The surface this binder covers runs across the strands and loops of a lipocalin family protein from Flavobacteriaceae. Greasy and aromatic side chains (Y41, F51, I105, I114, I124) sit among charged ones: R107 and R118 are positive, D85 and E125 negative. N23, in a loop, adds a polar spot at one edge. The binder is a nanobody, a single antibody domain whose three variable loops, CDR1, CDR2 and CDR3, do most of the touching. Both chains are numbered sequentially from their first residue.

Target sequence: MKKLVAIVSIIAFTIGCSESEDNLEVTQENLVGNWKLIQAYNDPGDGSGDFEPVQDGYRFTLNEDGTFTSERLIECATGTYTIEDNTKLVFNYDCDNFTEVYIDIIRFSGNDLITSPREPFACIEGCSKKFSKNGLFF

Starting nanobody: QVQLVESGGGLVQVGGSLRLSCVVSGSISDEDIMGWYRQAPGKRREMVADILAGDVTLYAGSVKGRFTISRDNAKKTSYLQMNNVKPEDTGVYYCRLFSHKIYWGQGTQVTVSS

Structure prediction before any mutation:
């Protein structure tokens, strides 16, 4: 007799996959946590681009209190963030010699976060990044 | 196998209006990003407008208030309404789709003449 393990564990979001909505919603609840860069979009200028794996990708963390830490920029690793229009992640960097605002357009692909830079500089042919969340690991 | 076909380009007088259309062959989703980008002679390609999930729109500062992006997902079509055009709006206009990857159309010429 098999026990049920219900631990199922289900990955709850997999339950929605058969309906048409298999991506997480852009909400603070889904964004809070630790993110690791796993892929970057790479196009040599001819339209052949795709997401490709990144070795030793950088990490960032969004905290529930609206603060962040990030390895993205050598100049500054800390600040506050906001989510705008359920489509943008606004990083307000705040270090002694660096107070800049970076805005990415964001969406989910399954559980992975895709970011596309828009300010201070947007790439035309691809500089989108894909991040995975380390929710079960430390 | 995704193809994007722009139409509606042509000659328009300064202060006039033009509407561009882009039809996507293949599947699209409401979460896909559609956009219009342009390249003037001797310049780099630049963003003009994007339309995101929930029909959230973004515009280049040079076109804000004059251009409007929209889409009809049932027809797999995005539109760029260009009003009050200026000479600096002259260029090739490219449709862009960002689904699981980025797709480009072949472009349509817009020429603003006085």
């Amino acid at each position: 007799m098999k026990k049920l393990v219900a631990i199922v564990s289900i990955i709850a979001f997999t339950i929605g996959c058969s309906e048409s909505e298999d991506n997480l919603e852009v909400t603070q609840e889904n964004l809070v946590g630790n993110w690791k860069l796993i892929q970057a979009y790479n196009d040599p200028g001819d339209g052949s681009g795709d997401f490709e794996p990144v070795q030793d990708g950088y990490r960032f963390t969004l905290n529930e209190d609206g603060t962040f830490t990030s390895e993205r920029l050598i100049e500054c690793a800390t600040g506050t963030y906001t989510i705008e229009d359920n489509t943008k992640l606004v990083f307000n960097y705040d270090c002694d010699n660096f107070t800049e605002v970076y805005i990415d357009i964001i969406r989910f692909s399954g559980n992975d976060l895709i970011t596309s830079p828009r300010e201070p500089f947007a790439c035309i042919e691809g500089c989108s990044k894909k991040f995975s969340k380390n929710g079960l690991f430390f | 196998q995704v193809q994007l076909v722009e139409s509606g380009g042509g000659l328009v007088q300064v202060g006039g209006s033009l509407r561009l259309s882009c039809v996507v062959s293949g599947s699209i989703s409401d979460e896909d990003i559609m956009g219009w980008y342009r390249q003037a002679p001797g310049k780099r390609r630049e963003m003009v407008a994007d339309i995101l999930a929930g029909d959230v729109t973004l515009y280049a500062g040079s076109v804000k208030g004059r251009f409007t992006i929209s889409r009809d997902n049932a027809k797999k079509t995005s539109y760029l309404q260009m009003n009050n055009v200026k000479p600096e709006d002259t260029g090739v206009y490219y449709c862009r789709l960002f689904s699981h990857k980025i797709y480009w159309g072949q472009g349509t010429q817009v020429t603003v003449s006085s």

In the starting design, CDR1 reached N23 and R107 through E31. CDR2 laid L52, V56 and L58 over T87, D85, I105 and R118, while its D50 formed a salt bridge with R118. CDR3 placed F98 among F51, R107, I114 and S128, and set K101 and I102 against Y41. Framework residues Y37, R45 and W104 packed on I124. Every structure and every outcome below was computed by a structure prediction model; none has been tested in the laboratory. Each mutant was compared with the template, the best design so far, which was replaced only when a mutant outranked it.

The first mutant carried F98->W, in the middle of CDR3. It was predicted to bind far worse, so the template stayed as it was. F98 had packed on F51, R107, I114 and S128 of the target, and its backbone had hydrogen-bonded to R107. With W98 the model could not settle on a placement for the binder. Tryptophan is also aromatic but larger, so the likely problem was room rather than chemical character.

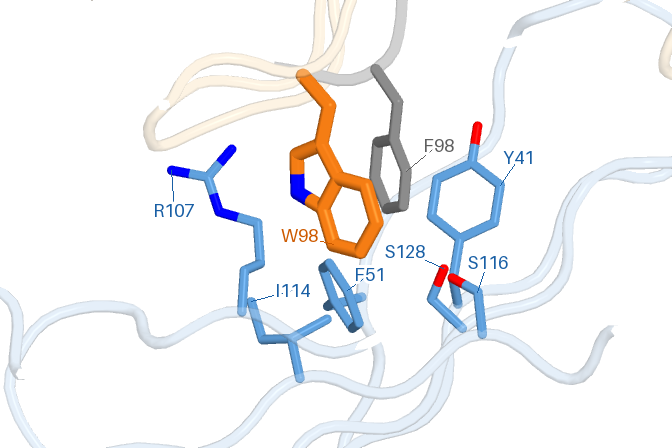
F98->W in close-up, with the old side chain in gray, the new one in orange and target residues Y41, F51, R107, I114, S116 and S128 in blue. Each close-up shows one of several predicted models, with close polar atoms joined by dashes; a bond that most other predictions lack is treated as absent in the text.

The next mutant combined K101->A + I102->Y, neighbors near the end of CDR3. By the model, it was much less likely to bind, and the template was kept. K101 had packed on the target's Y41 and hydrogen-bonded to the backbone of G49; I102 had also packed on Y41, with a backbone hydrogen bond to it. No reliable placement came back for the mutant. Alanine is too short and uncharged to replace lysine's contacts, which may have contributed, but the pair cannot be split into separate effects.

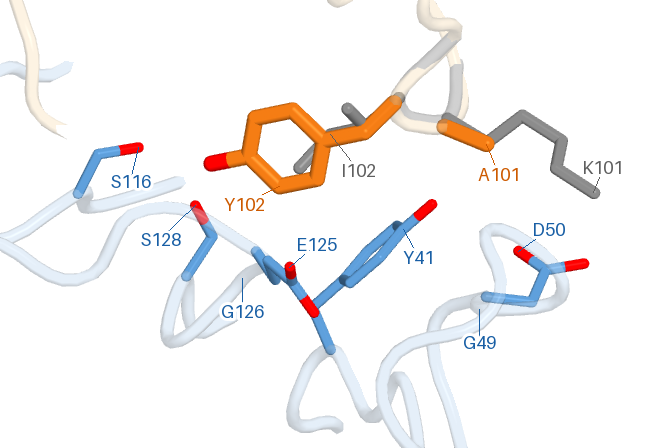
K101->A + I102->Y, laid onto the earlier design's pose, with target residues including Y41, G49 and E125.

D30->S + E31->N altered two adjacent CDR1 positions. This mutant was predicted to bind better, and it became the new template. D30 had made no steady contact with the target, and neither did S30. E31 had hydrogen-bonded to N23 and packed on it; N31 gave that up, kept the backbone hydrogen bond to R107, and gained a side-chain hydrogen bond to the backbone of F108. The new bond may have helped, though the two changes were never tested apart.

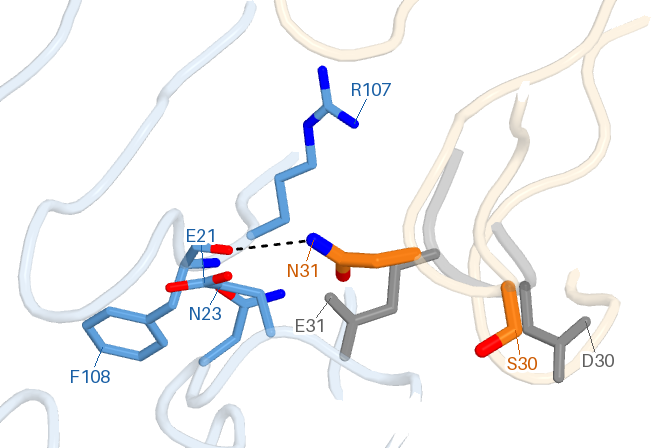
D30->S + E31->N, with target residues E21, N23, R107 and F108.

N31->V then revisited the CDR1 position just altered. The modelled interaction became far weaker, and the template remained in place. N31 had held the backbone of F108 through its side chain. Valine is similar in size but cannot form hydrogen bonds with its side chain, a plausible reason that the model lost any dependable placement.

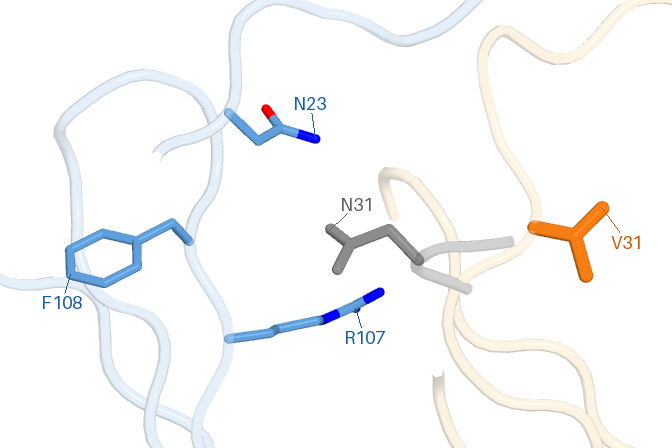
N31->V, laid onto the earlier design's pose, with target residues N23, R107 and F108.

In the following mutant, D32->Q in CDR1 was joined to I102->W in CDR3. It was predicted to bind much worse, and the template did not change. D32 had made only light contact with the target's R107, whereas I102 had packed on Y41 and E125 and made a backbone hydrogen bond to Y41. Again, no trustworthy pose emerged. Tryptophan is much bulkier than isoleucine and may have crowded this spot, but the loss of aspartate's charge could equally have mattered.

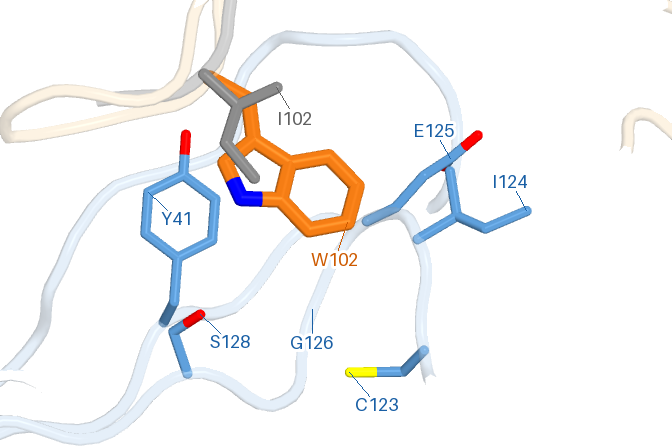
I102->W from the double mutant, laid onto the earlier design's pose, with target residues including Y41, I124 and E125.

L58->W + K101->M paired a CDR2 position with one in CDR3. The model ranked this mutant far less likely to bind, leaving the template unchanged. L58 had packed on the target's I105, and K101 had kept its contacts with Y41 and G49. The mutant had no dependable placement. Methionine is long like lysine but lacks its charge, and tryptophan is much larger than leucine; either difference might account for the result.

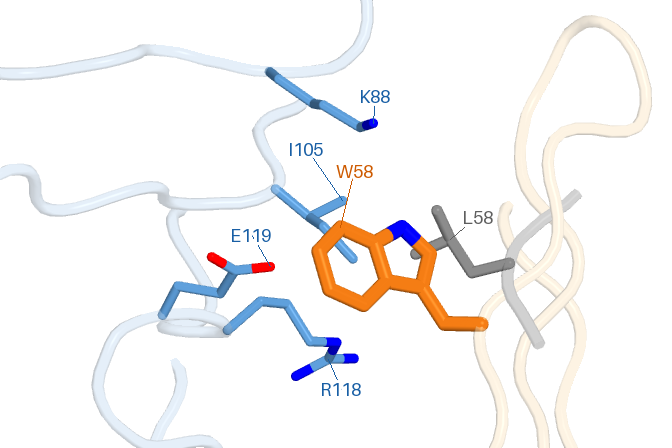
L58->W from the double mutant, with target residues K88, I105, R118 and E119.

N31->K + V56->S joined a CDR1 change to one in CDR2. Its modelled interaction was much weaker, so the template was retained. K31 formed a salt bridge with the target's E25 and kept the backbone hydrogen bond to R107, but lost the side-chain bond to the backbone of F108. V56 had packed on D85 and T87; S56 hydrogen-bonded to D85 instead. The whole binder also shifted, and L52 no longer packed on T87, nor L58 on I105. The new polar contacts evidently did not make up for these losses in the model, but which change moved the binder is unknown.

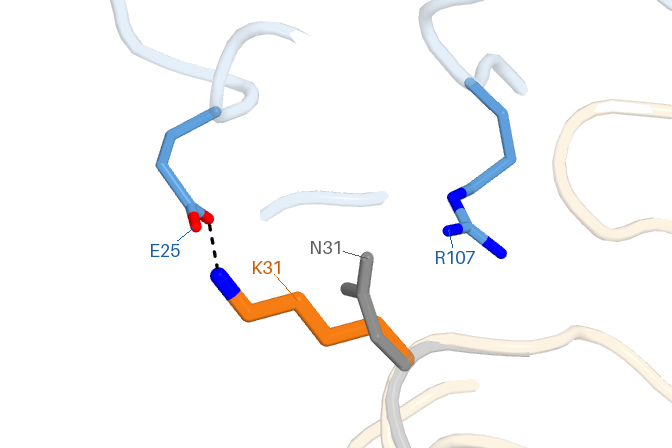
N31->K from the double mutant, with the old binder laid onto the new pose and target residues E25 and R107.

N31->Q kept the amide group at this CDR1 position and lengthened the side chain. It was predicted to bind worse, and the template held. Where N31 had hydrogen-bonded to R107 through its backbone and to the F108 backbone through its side chain, Q31 only grazed N23, L24, R107 and F108. The extra length probably suited the site poorly, since the chemical group was the same.

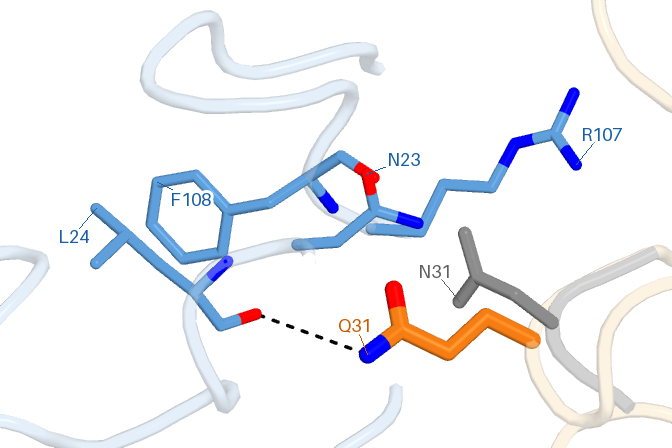
N31->Q, with target residues N23, L24, R107 and F108.

D32->Y exchanged a small acid in CDR1 for a large aromatic ring. By the model's ranking, binding became much less likely, and the template carried on. D32's light contact with R107 disappeared, the binder shifted, and both N31 and F98 lost their backbone hydrogen bonds to R107. Tyrosine lacks the negative charge that suits an arginine, and its bulk may have added to the disruption.

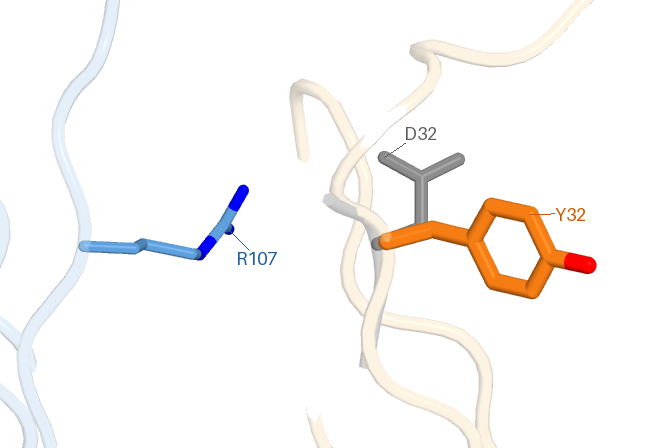
D32->Y, with target residue R107.

N31->L placed a greasy side chain at position 31 of CDR1. The predicted interaction was far weaker, and the template was not replaced. L31 packed on the target's N23, but both of N31's hydrogen bonds, to R107 and F108, were gone. Leucine offers no polar group to a polar neighborhood, which is probably why the packing was a poor exchange.

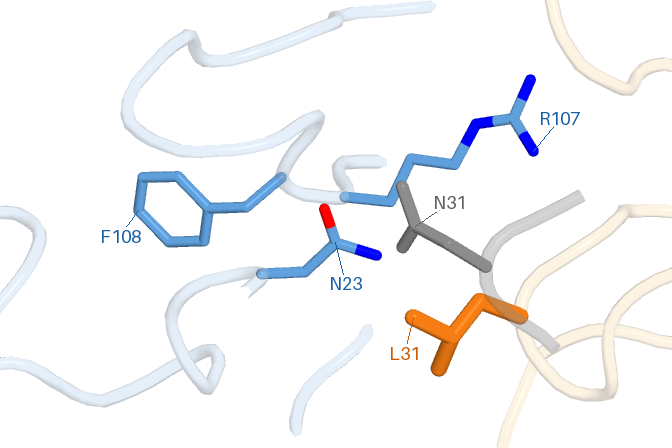
N31->L, with target residues N23, R107 and F108.

S29->Q changed a CDR1 residue that had made no steady contact with the target. This mutant was predicted to bind better and became the template. Q29 hydrogen-bonded to N23, while N31 lost its backbone bond to R107. The longer polar side chain probably reached a partner that serine could not.

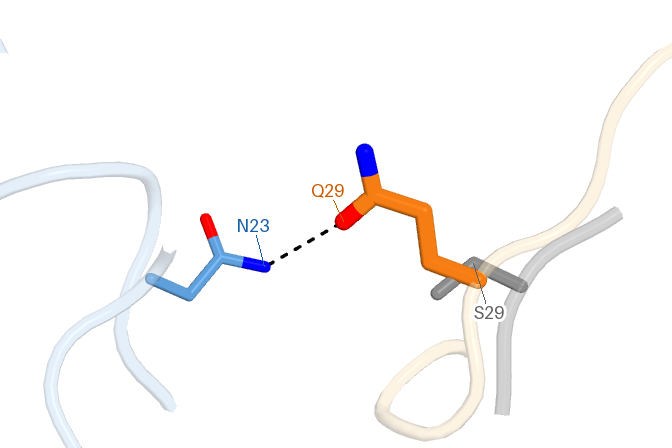
S29->Q, with target residue N23.

N31->R + L52->Y combined a CDR1 change with one in CDR2. The mutant was computed to be a much poorer binder, and the template stood. In this template N31 hydrogen-bonded to N23 and to the backbone of F108, while L52 packed on T87 and I105. The model found no convincing pose for the mutant. Both new side chains are larger than the old ones, so crowding is possible at either site.

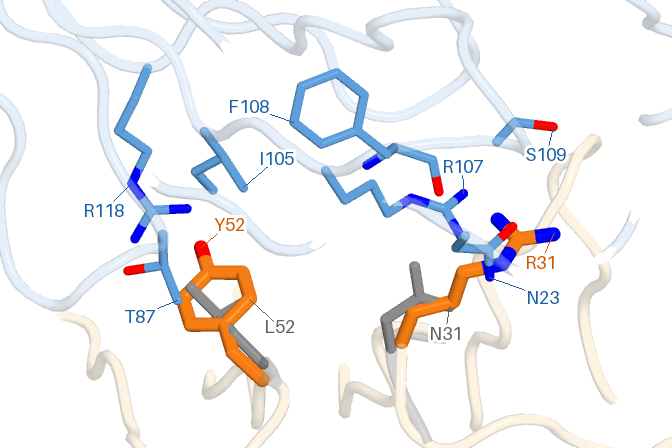
N31->R + L52->Y, laid onto the earlier design's pose, with target residues including N23, T87, I105 and F108.

I33->Y came at the end of CDR1. It was predicted to bind far worse, and the template was kept. I33 had packed on the target's R107. Y33 packed on both I105 and R107 and hydrogen-bonded to the backbone of I106, yet the binder shifted and L58 lost its packing on I105. The larger ring may have gained its own contacts by displacing its neighbors.

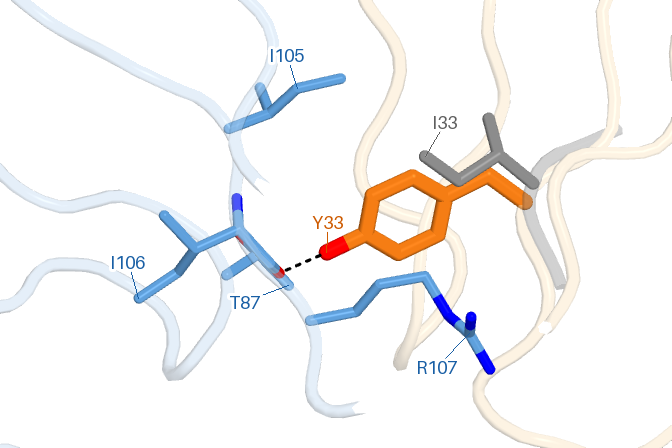
I33->Y, with target residues T87, I105, I106 and R107.

L52->I made a subtle change of shape in CDR2. The mutant was less likely to bind, by the model, and the template survived. I52 packed on T87 and I105 just as L52 had. N31 regained its backbone bond to R107 and I102 packed on E125, while I33 lost its packing on R107. These contacts do not clearly explain the result.

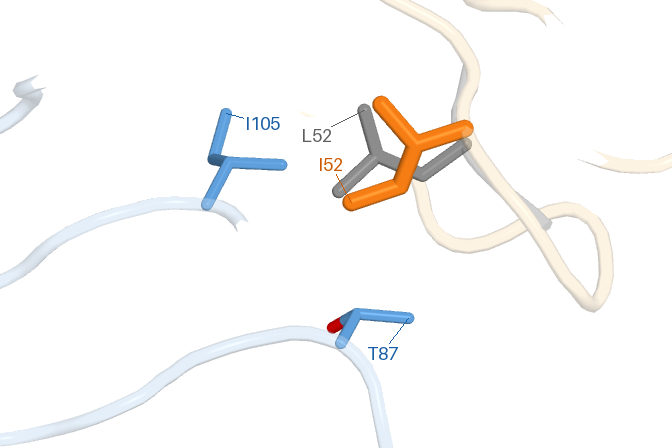
L52->I, with target residues T87 and I105.

D32->E lengthened the CDR1 acid while keeping its charge. Its modelled interaction was much weaker, and the template was unchanged. D32 had by now formed a salt bridge with the target's R107; E32 made only slight contact with it. Charge alone was evidently not enough in the model, and the longer side chain probably fitted less well.

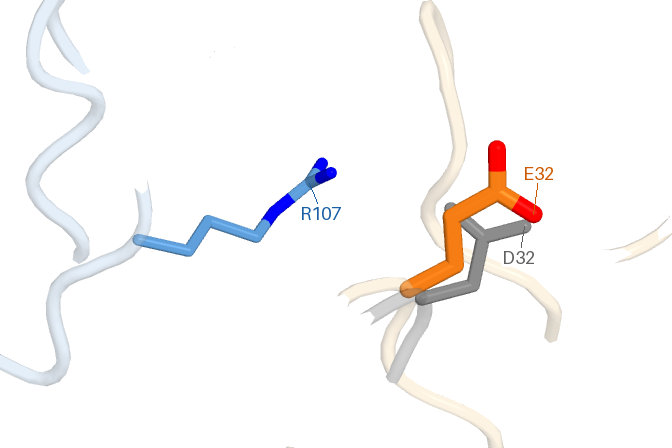
D32->E, with target residue R107.

The best design was therefore the template carrying S29->Q, D30->S and E31->N, predicted to bind far better than the starting nanobody.

Final nanobody: QVQLVESGGGLVQVGGSLRLSCVVSGSIQSNDIMGWYRQAPGKRREMVADILAGDVTLYAGSVKGRFTISRDNAKKTSYLQMNNVKPEDTGVYYCRLFSHKIYWGQGTQVTVSS

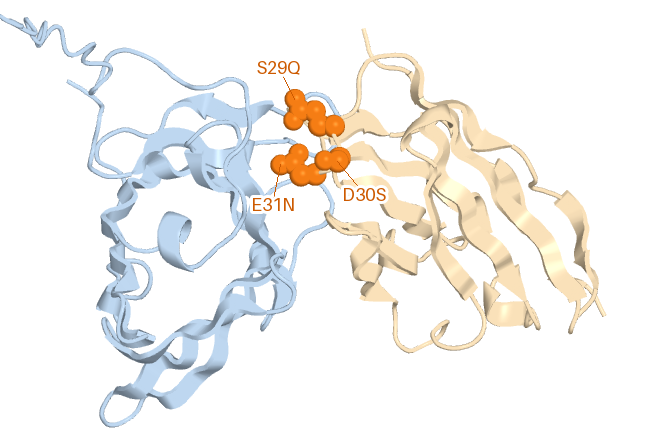
The whole final complex, with the target in pale blue, the binder in pale orange, and the side chains that differ from the start shown as orange spheres.

Taken together, the predictions favor a binder whose CDR1 is polar and closely fitted. Position 29 wants a side chain long enough to reach N23, as glutamine did. Position 31 favors asparagine: valine, leucine and the longer glutamine all ranked lower on their own, and lysine and arginine did so alongside other changes. Position 32 wants a short acid facing R107, since both glutamate and tyrosine fared much worse. Position 33 favors isoleucine over tyrosine.

In CDR2, leucine at 52 is favored over even the similar isoleucine, against T87 and I105. L58 and V56 also supply greasy contacts, though their replacements were tested only in pairs. In CDR3, F98 should stay phenylalanine rather than grow to tryptophan. K101 and I102 appear worth keeping against Y41 and G49, with less certainty because every change there came with another. The main things to avoid are added bulk at packed positions, greasy side chains at 31, and the assumption that a new contact must improve predicted binding: K31, L31 and Y33 each gained one in mutants that ranked far worse.